A minibinder against an alphaproteobacterial Hpt domain

The binder covers a mostly helical surface of an Hpt domain-containing protein from Alphaproteobacteria. An exposed tyrosine and several aliphatic side chains form a greasy patch, with acidic residues along one edge and a stretch rich in glycine and alanine nearby. The 94-residue minibinder lays its second and third helices across it. Every structure and every effect on binding described here is computed, not measured.

Target: MTSESTWDESIVLDVAHLDGYTGGDTELAREVLKIFIDNAPSYLADLGDADCQSWRSSAHKLKGAARGIGAWRLARAAERAEFLGEPAANDDRRVAILKEMSARLEQLKERIQSF

Starting binder: MMEELRRVFREKLEGGGELTPEAIRELLRAAGAYMRYARDNGLMAPEVIHRTFKELLNLIVDARARAESGEDPRRALTAEKVERILDKLEAAEQ

The predicted pose of the binder on its target:
Amino acid sequence: MTSESTWDESIVLDVAHLDGYTGGDTELAREVLKIFIDNAPSYLADLGDADCQSWRSSAHKLKGAARGIGAWRLARAAERAEFLGEPAANDDRRVAILKEMSARLEQLKERIQSF
Amino acid sequence: MMEELRRVFREKLEGGGELTPEAIRELLRAAGAYMRYARDNGLMAPEVIHRTFKELLNLIVDARARAESGEDPRRALTAEKVERILDKLEAAEQ
């Protein structure tokens, strides 16, 4: 039985989750989100450069970071990347999921601009 | 206010108990409160506040990410790293 997390994938950024995390401090929330956005290109680059043995752990790291801020849509894509396990460097599924994660990250960046 | 921030971090990191998601949230809020205090009271230049607190917030955010992933948050958020960062903040105070 395949078990995906129960996160609502349609949610780009769960503001209530973030609010609970920061105690309602909007300035702090913006700093936390800025940190995520500053780090996210590095997470994606690490995943794209991963050999088959490091792929799962690289995806796992991005999943954790996205979950931390309540970015459920991006977190689901990272979870799916993690589920590939140890894909070979030329596995077309790596290319497809990296493309999807990049698109979801851009959605998140746009949502954060209006935050 | 710096002494209180150090005390809060030490209690959570050196106490020997589990570093729970609730504890990490408390640390984040304490860091945020100090950041606001430093800005509101002119303790350091705005760019120093942003740069120096970014380092601390990165440790806390990484710890939260680890907790969300079932990993040990203490591997990211160590007392040694925190004390070093807080020393930098204190040194930057006017």
């Amino acid at each position: 039985m395949t078990s995906e997390s129960t996160w609502d994938e349609s949610i780009v950024l769960d503001v209530a989750h973030l609010d609970g995390y920061t105690g309602g401090d909007t300035e702090l929330a913006r700093e936390v989100l800025k940190i995520f956005i500053d780090n996210a290109p590095s997470y994606l680059a690490d995943l794209g450069d991963a050999d088959c043995q490091s792929w799962r752990s690289s995806a796992h790291k991005l999943k954790g970071a996205a979950r931390g801020i309540g970015a459920w849509r991006l977190a689901r894509a990272a979870e799916r990347a993690e589920f590939l396990g140890e894909p070979a460097a030329n596995d077309d599924r790596r290319v497809a999921i990296l493309k999807e994660m990049s698109a979801r990250l851009e959605q998140l960046k746009e949502r954060i601009q209006s935050f | 206010m710096m002494e209180e921030l150090r005390r809060v971090f030490r209690e959570k990191l050196e106490g020997g108990g589990e570093l729970t998601p609730e504890a990490i949230r408390e640390l984040l809020r304490a860091a945020g409160a100090y950041m606001r205090y430093a800005r509101d009271n002119g303790l350091m230049a705005p760019e120093v506040i942003h740069r120096t607190f970014k380092e601390l917030l990165n440790l806390i955010v990484d710890a939260r990410a680890r907790a969300e992933s079932g990993e040990d948050p203490r591997r990211a958020l160590t007392a040694e790293k925190v004390e070093r960062i807080l020393d930098k903040l204190e040194a930057a105070e006017q």

Each design is made from the baseline, the best sequence so far, and compared with it.

The first design puts lysine in place of the binder's Arg36 and serine in place of its Ala65, and is a much poorer predicted binder. Arg36 forms a salt bridge with the target's Asp25, while Ala65 rests against the target's Gly64 and Ala65. Both swaps look mild, yet the variant cannot be placed reliably, and either could be responsible.

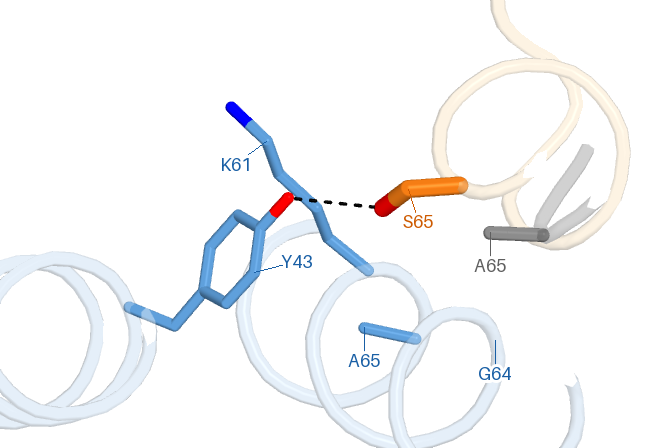
Serine in place of binder Ala65 near target Tyr43, Gly64 and Ala65, with the old side chain gray, the new one orange and the target's residues blue. Throughout, dashed lines are the polar contacts of just the one model drawn; the text follows the consensus of the predictions, so the two can differ.

Methionine in place of Arg25, with tryptophan in place of Leu28, gives a much poorer predicted binder. Arg25 leans on the target's Tyr21, and the binder's Leu28 nestles among target Tyr21, Thr22, Leu28 and Val32. An indole may be too large there, though no dependable complex emerges to show it.

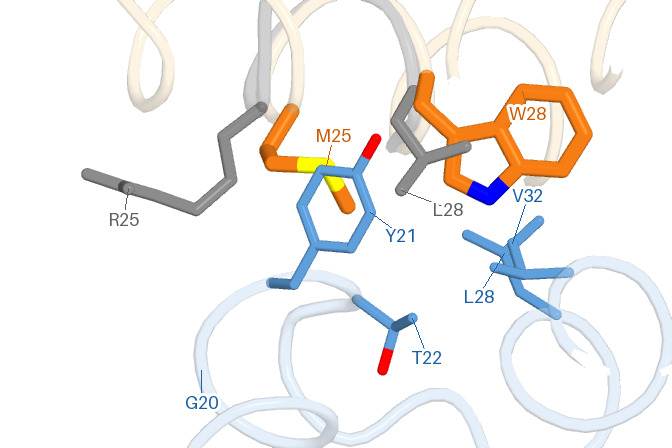
Tryptophan in place of binder Leu28 and methionine in place of Arg25, laid onto the earlier pose near target Tyr21, Leu28 and Val32.

With histidine in place of Met35 and asparagine in place of Glu71, the design is a poorer predicted binder. Methionine lies against the target's Glu31, which histidine only grazes. Loop position 71 hardly reaches target His60 either way, but the binder's Ser69 loses a backbone hydrogen bond to that histidine.

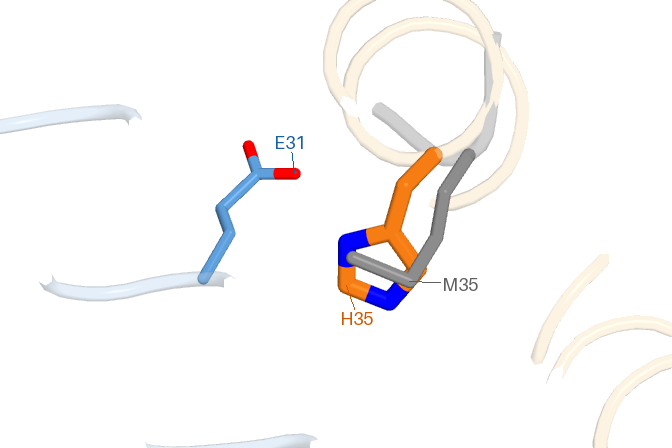
Histidine in place of binder Met35 beside target Glu31, with the old binder laid onto the new pose.

Arginine in place of Leu28 and tyrosine in place of Arg29 make a much poorer predicted binder, whose position on the target is uncertain. Arg29 normally hydrogen-bonds to the backbone of target Gly20 and lies along Thr22 and Gly23. Removing it could be costly, as could putting a charge into the hydrophobic seat of the binder's Leu28.

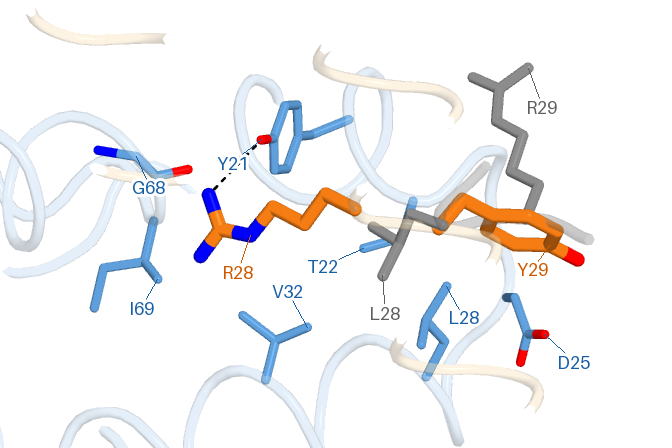
Arginine in place of binder Leu28 and tyrosine in place of Arg29, near target Tyr21, Thr22, Asp25 and Val32.

Next come leucine in place of Arg39 and phenylalanine in place of Arg64, and the result is a much poorer predicted binder. In the baseline, Arg39 pairs with the target's Glu27 and Arg64 lies against its Tyr21. Leucine cannot make a salt bridge and phenylalanine is far stiffer than arginine, but without a trustworthy complex the cause stays open.

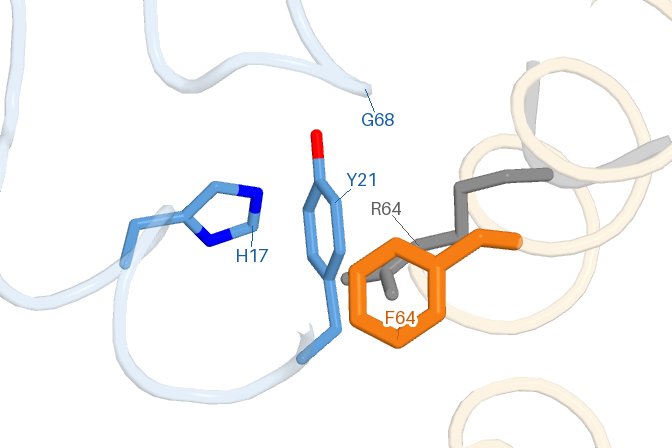
Phenylalanine in place of binder Arg64, near target His17, Tyr21 and Gly68.

Arginine in place of Asn58, with leucine in place of Arg66, yields a better predicted binder. Asparagine's hydrogen bond to target Asn39 gives way to a glancing approach to Ile35 and Asn39, and position 66 makes no lasting contact before or after. The binder's Leu57 gains target Glu31, while its Ala65 leaves Gly64. These contacts do not explain the improvement. Both swaps enter the baseline.

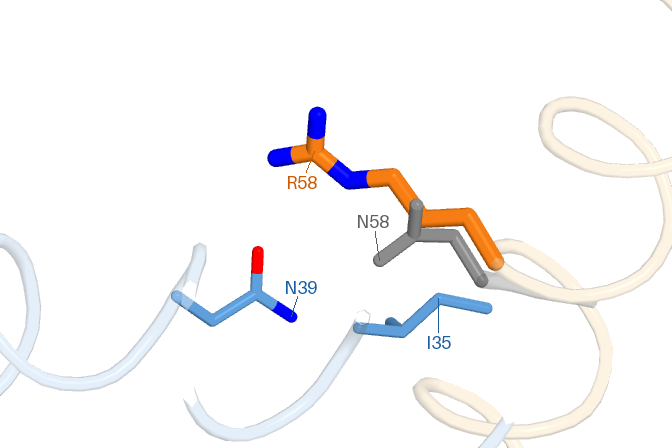
Arginine in place of binder Asn58, beside target Ile35 and Asn39.

The design with methionine in place of Arg29 and threonine in place of Glu68 is a much poorer predicted binder. Methionine touches only target Gly23, giving up the bond to Gly20. Threonine keeps the backbone hydrogen bond to target Arg67 and adds one to Gly64, but loses the salt bridge to Arg67. New bonds from the binder's Arg25 and Arg64 apparently cannot compensate.

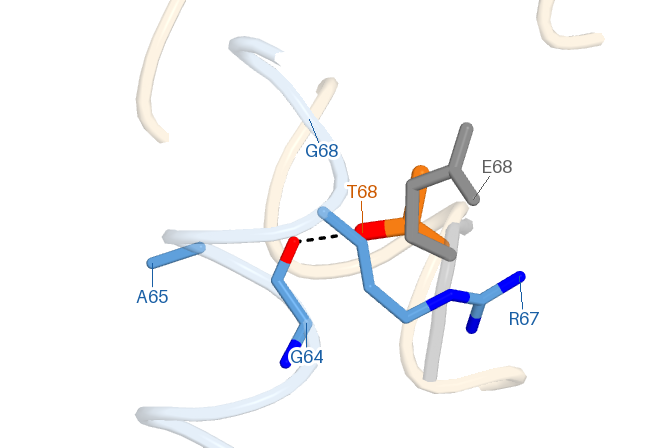
Threonine in place of binder Glu68, near target Gly64, Arg67 and Gly68.

Methionine in place of Leu57 is enough by itself to give a much poorer predicted binder, with no convincing placement. Leucine fits against the target's Leu28, Glu31 and Ile35. Methionine is also hydrophobic, so the site probably depends on leucine's compact, branched shape.

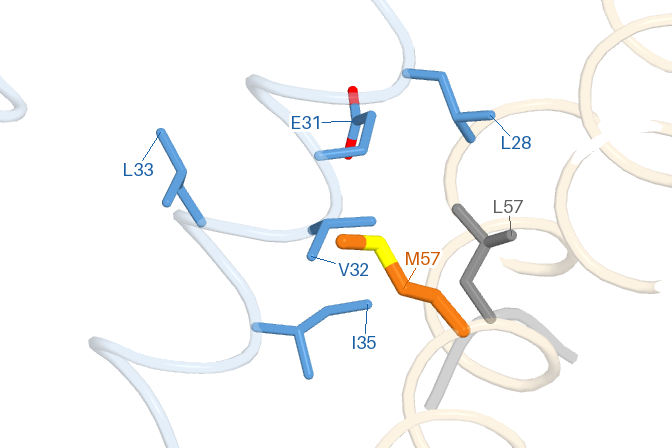
Methionine in place of binder Leu57, laid onto the earlier pose near target Leu28, Glu31 and Ile35.

Serine in place of Arg29 produces a much poorer predicted binder. Arginine reaches the backbone of target Gly20 and covers Thr22 and Gly23, whereas serine holds on to nothing. An exposed carbonyl suits a long hydrogen-bond donor, and serine is presumably too short.

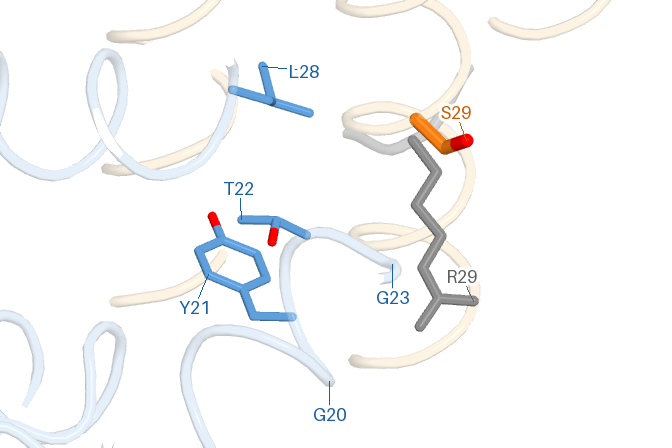
Serine in place of binder Arg29, near target Gly20, Thr22 and Gly23.

With arginine in place of Lys54 and methionine in place of Arg64, we have a better predicted binder. The salt bridge from position 54 moves from the target's Asp38 to Glu31, although the arginine comes close to the similarly charged Lys34. Methionine keeps the contact with target Tyr21, offering the ring a flexible, uncharged partner. Either swap may account for the gain, and both are carried forward.

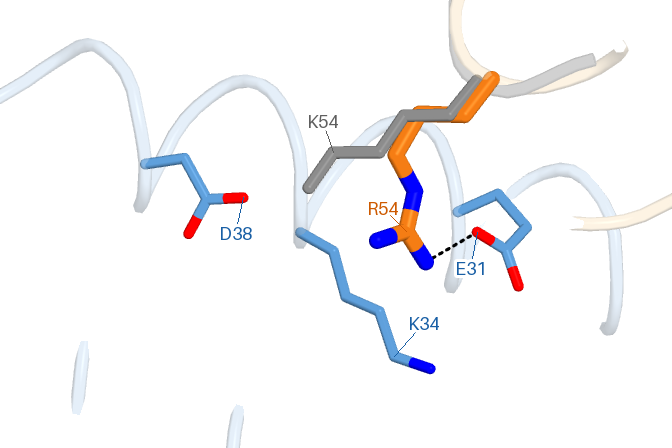
Arginine in place of binder Lys54, near target Glu31, Lys34 and Asp38.

Asparagine in place of Arg36 and glutamate in place of Ala65 leave a much poorer predicted binder. The salt bridge to target Asp25 becomes a neutral hydrogen bond. Glutamate reaches target Tyr43 and touches Gly64 and Ala65, but the binder's Arg29 slips off Thr22 and Gly23 and its Arg39 parts from Glu27, suggesting that the second helix sits less well.

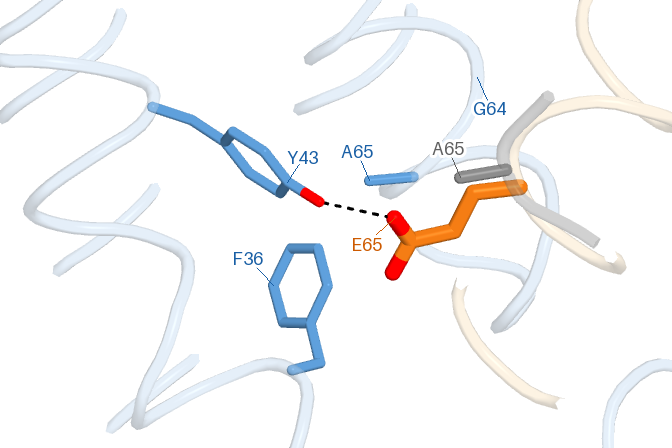
Glutamate in place of binder Ala65, near target Tyr43, Gly64 and Ala65.

Serine in place of Arg29, now tried on the newer baseline, gives a poorer predicted binder. Once more the contacts with target Gly20, Thr22 and Gly23 disappear. The binder's Met64 picks up target Gly68, and the penalty is smaller than before.

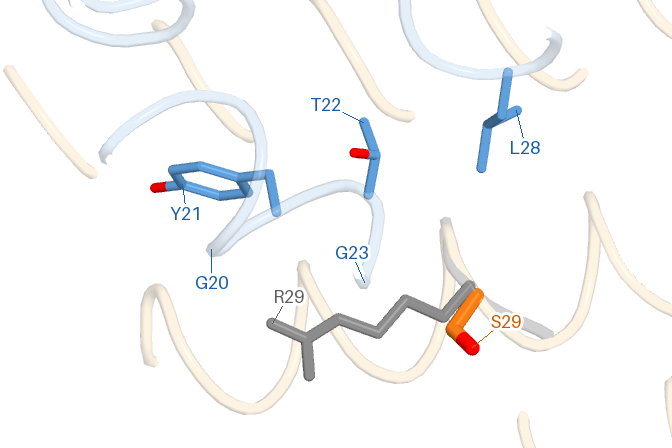
Serine in place of binder Arg29, beside target Gly20, Tyr21, Thr22 and Gly23.

A design carrying tryptophan in place of Asp62 and lysine in place of Glu68 is a poorer predicted binder. Aspartate only brushes target Asn39 and Tyr43, and tryptophan finds no regular partner. Lysine retains the backbone bond to target Arg67, but replaces a salt bridge with a like charge. That is a plausible cause, though the swaps are not separated.

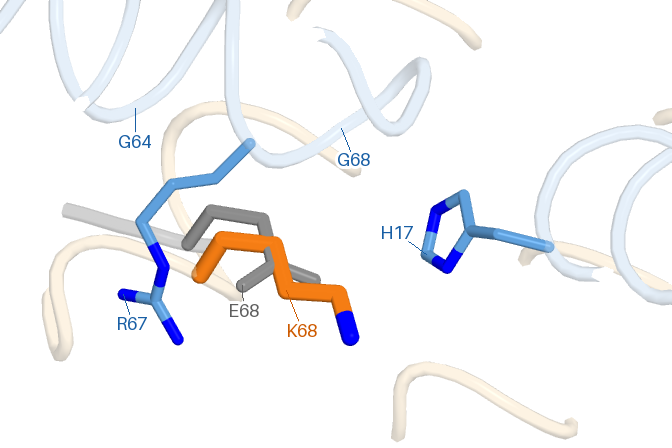
Lysine in place of binder Glu68, near target Gly64, Arg67 and Gly68.

Glutamate in place of Arg39 makes neither a better nor a poorer predicted binder. The salt bridge to target Glu27 vanishes and nothing replaces it, so this pair seems to contribute little, perhaps because water competes for it. The baseline keeps arginine.

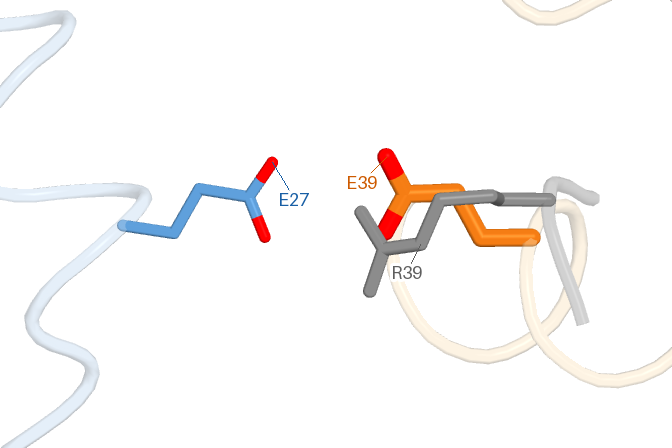
Glutamate in place of binder Arg39, beside target Glu27.

Alanine in place of Arg25 gives a better predicted binder. The methyl group still meets target Tyr21, and the binder's Met64 and Glu68 both gain contact with target Gly68. Trimming the long side chain may let the helices settle closer. This becomes the baseline.

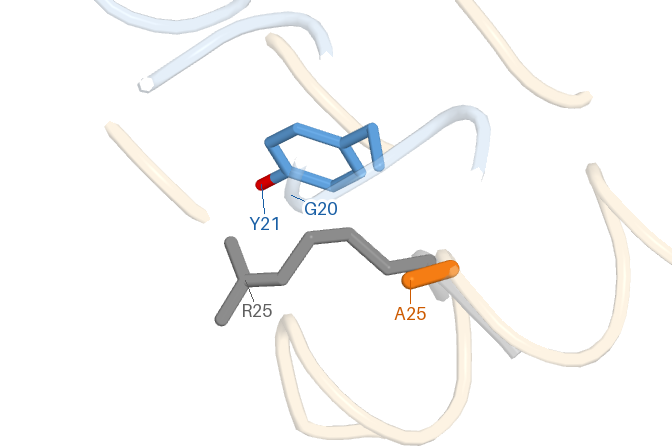
Alanine in place of binder Arg25, beside target Gly20 and Tyr21.

With methionine in place of Ala65, the design is a much poorer predicted binder. The longer side chain still touches the target's Ala65 and adds Tyr43, but the binder's Ser69 loses its hydrogen bond to the backbone of target His60. The extra bulk probably props the helix away from the surface.

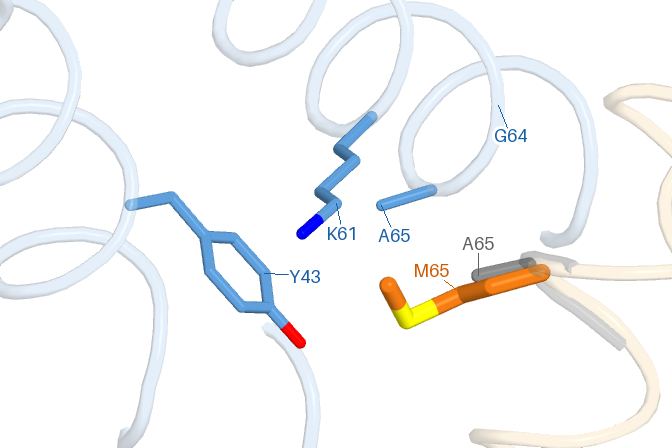
Methionine in place of binder Ala65, near target Tyr43, Gly64 and Ala65.

Glutamate in place of Ala25 and alanine in place of Val61 result in a much poorer predicted binder that cannot be positioned with any certainty. One swap brings a charge to the site beside target Tyr21, and the other shortens a side chain that covers target Val32 and Ile35. Either could undermine the hydrophobic contact.

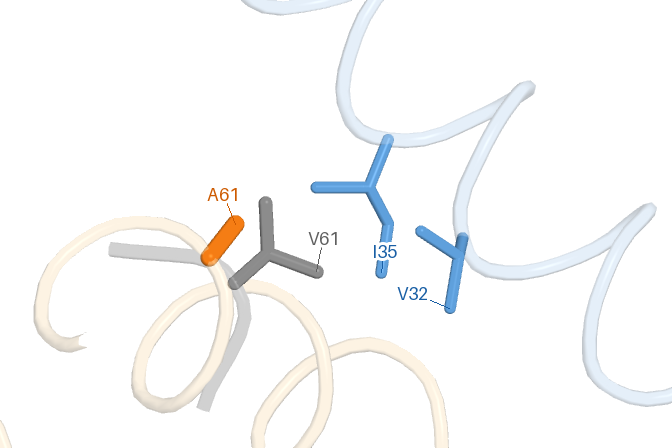
Alanine in place of binder Val61, laid onto the earlier pose near target Val32 and Ile35.

The best design overall carries Ala25, Arg54, Arg58, Met64 and Leu66. It is a much better predicted binder than the starting sequence, and its interface is modelled with confidence. In this complex Arg58 does hydrogen-bond to target Asn39, and Glu68 to target Tyr21.

Final binder: MMEELRRVFREKLEGGGELTPEAIAELLRAAGAYMRYARDNGLMAPEVIHRTFRELLRLIVDAMALAESGEDPRRALTAEKVERILDKLEAAEQ

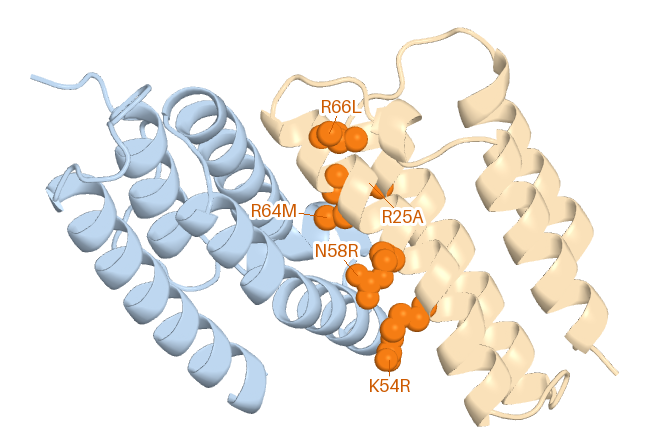
The whole final complex, with the target pale blue, the binder pale orange and the side chains that differ from the start as orange spheres.

The predictions favor closely fitted aliphatic side chains over the target's Tyr21, Leu28, Val32 and Ile35: the binder's Leu28, Leu57 and Val61, flanked by Met64 and a small Ala25. They also favor alanine at binder position 65, opposite the target's Ala65. Around this core, they prefer Arg29 reaching the backbone of target Gly20, Glu68 facing Arg67, Arg36 facing Asp25, Arg54 facing Glu31, and Ser69 bonded to His60. The bridge to target Glu27 appears dispensable.

The clearest things to avoid, each shown by a single swap, are methionine at binder position 57 or 65 and serine at 29. Bulk or charge at 28, a smaller residue at 61, and loss of the acid at 68 or the arginine at 36 also look unfavorable, though those swaps are only seen alongside others.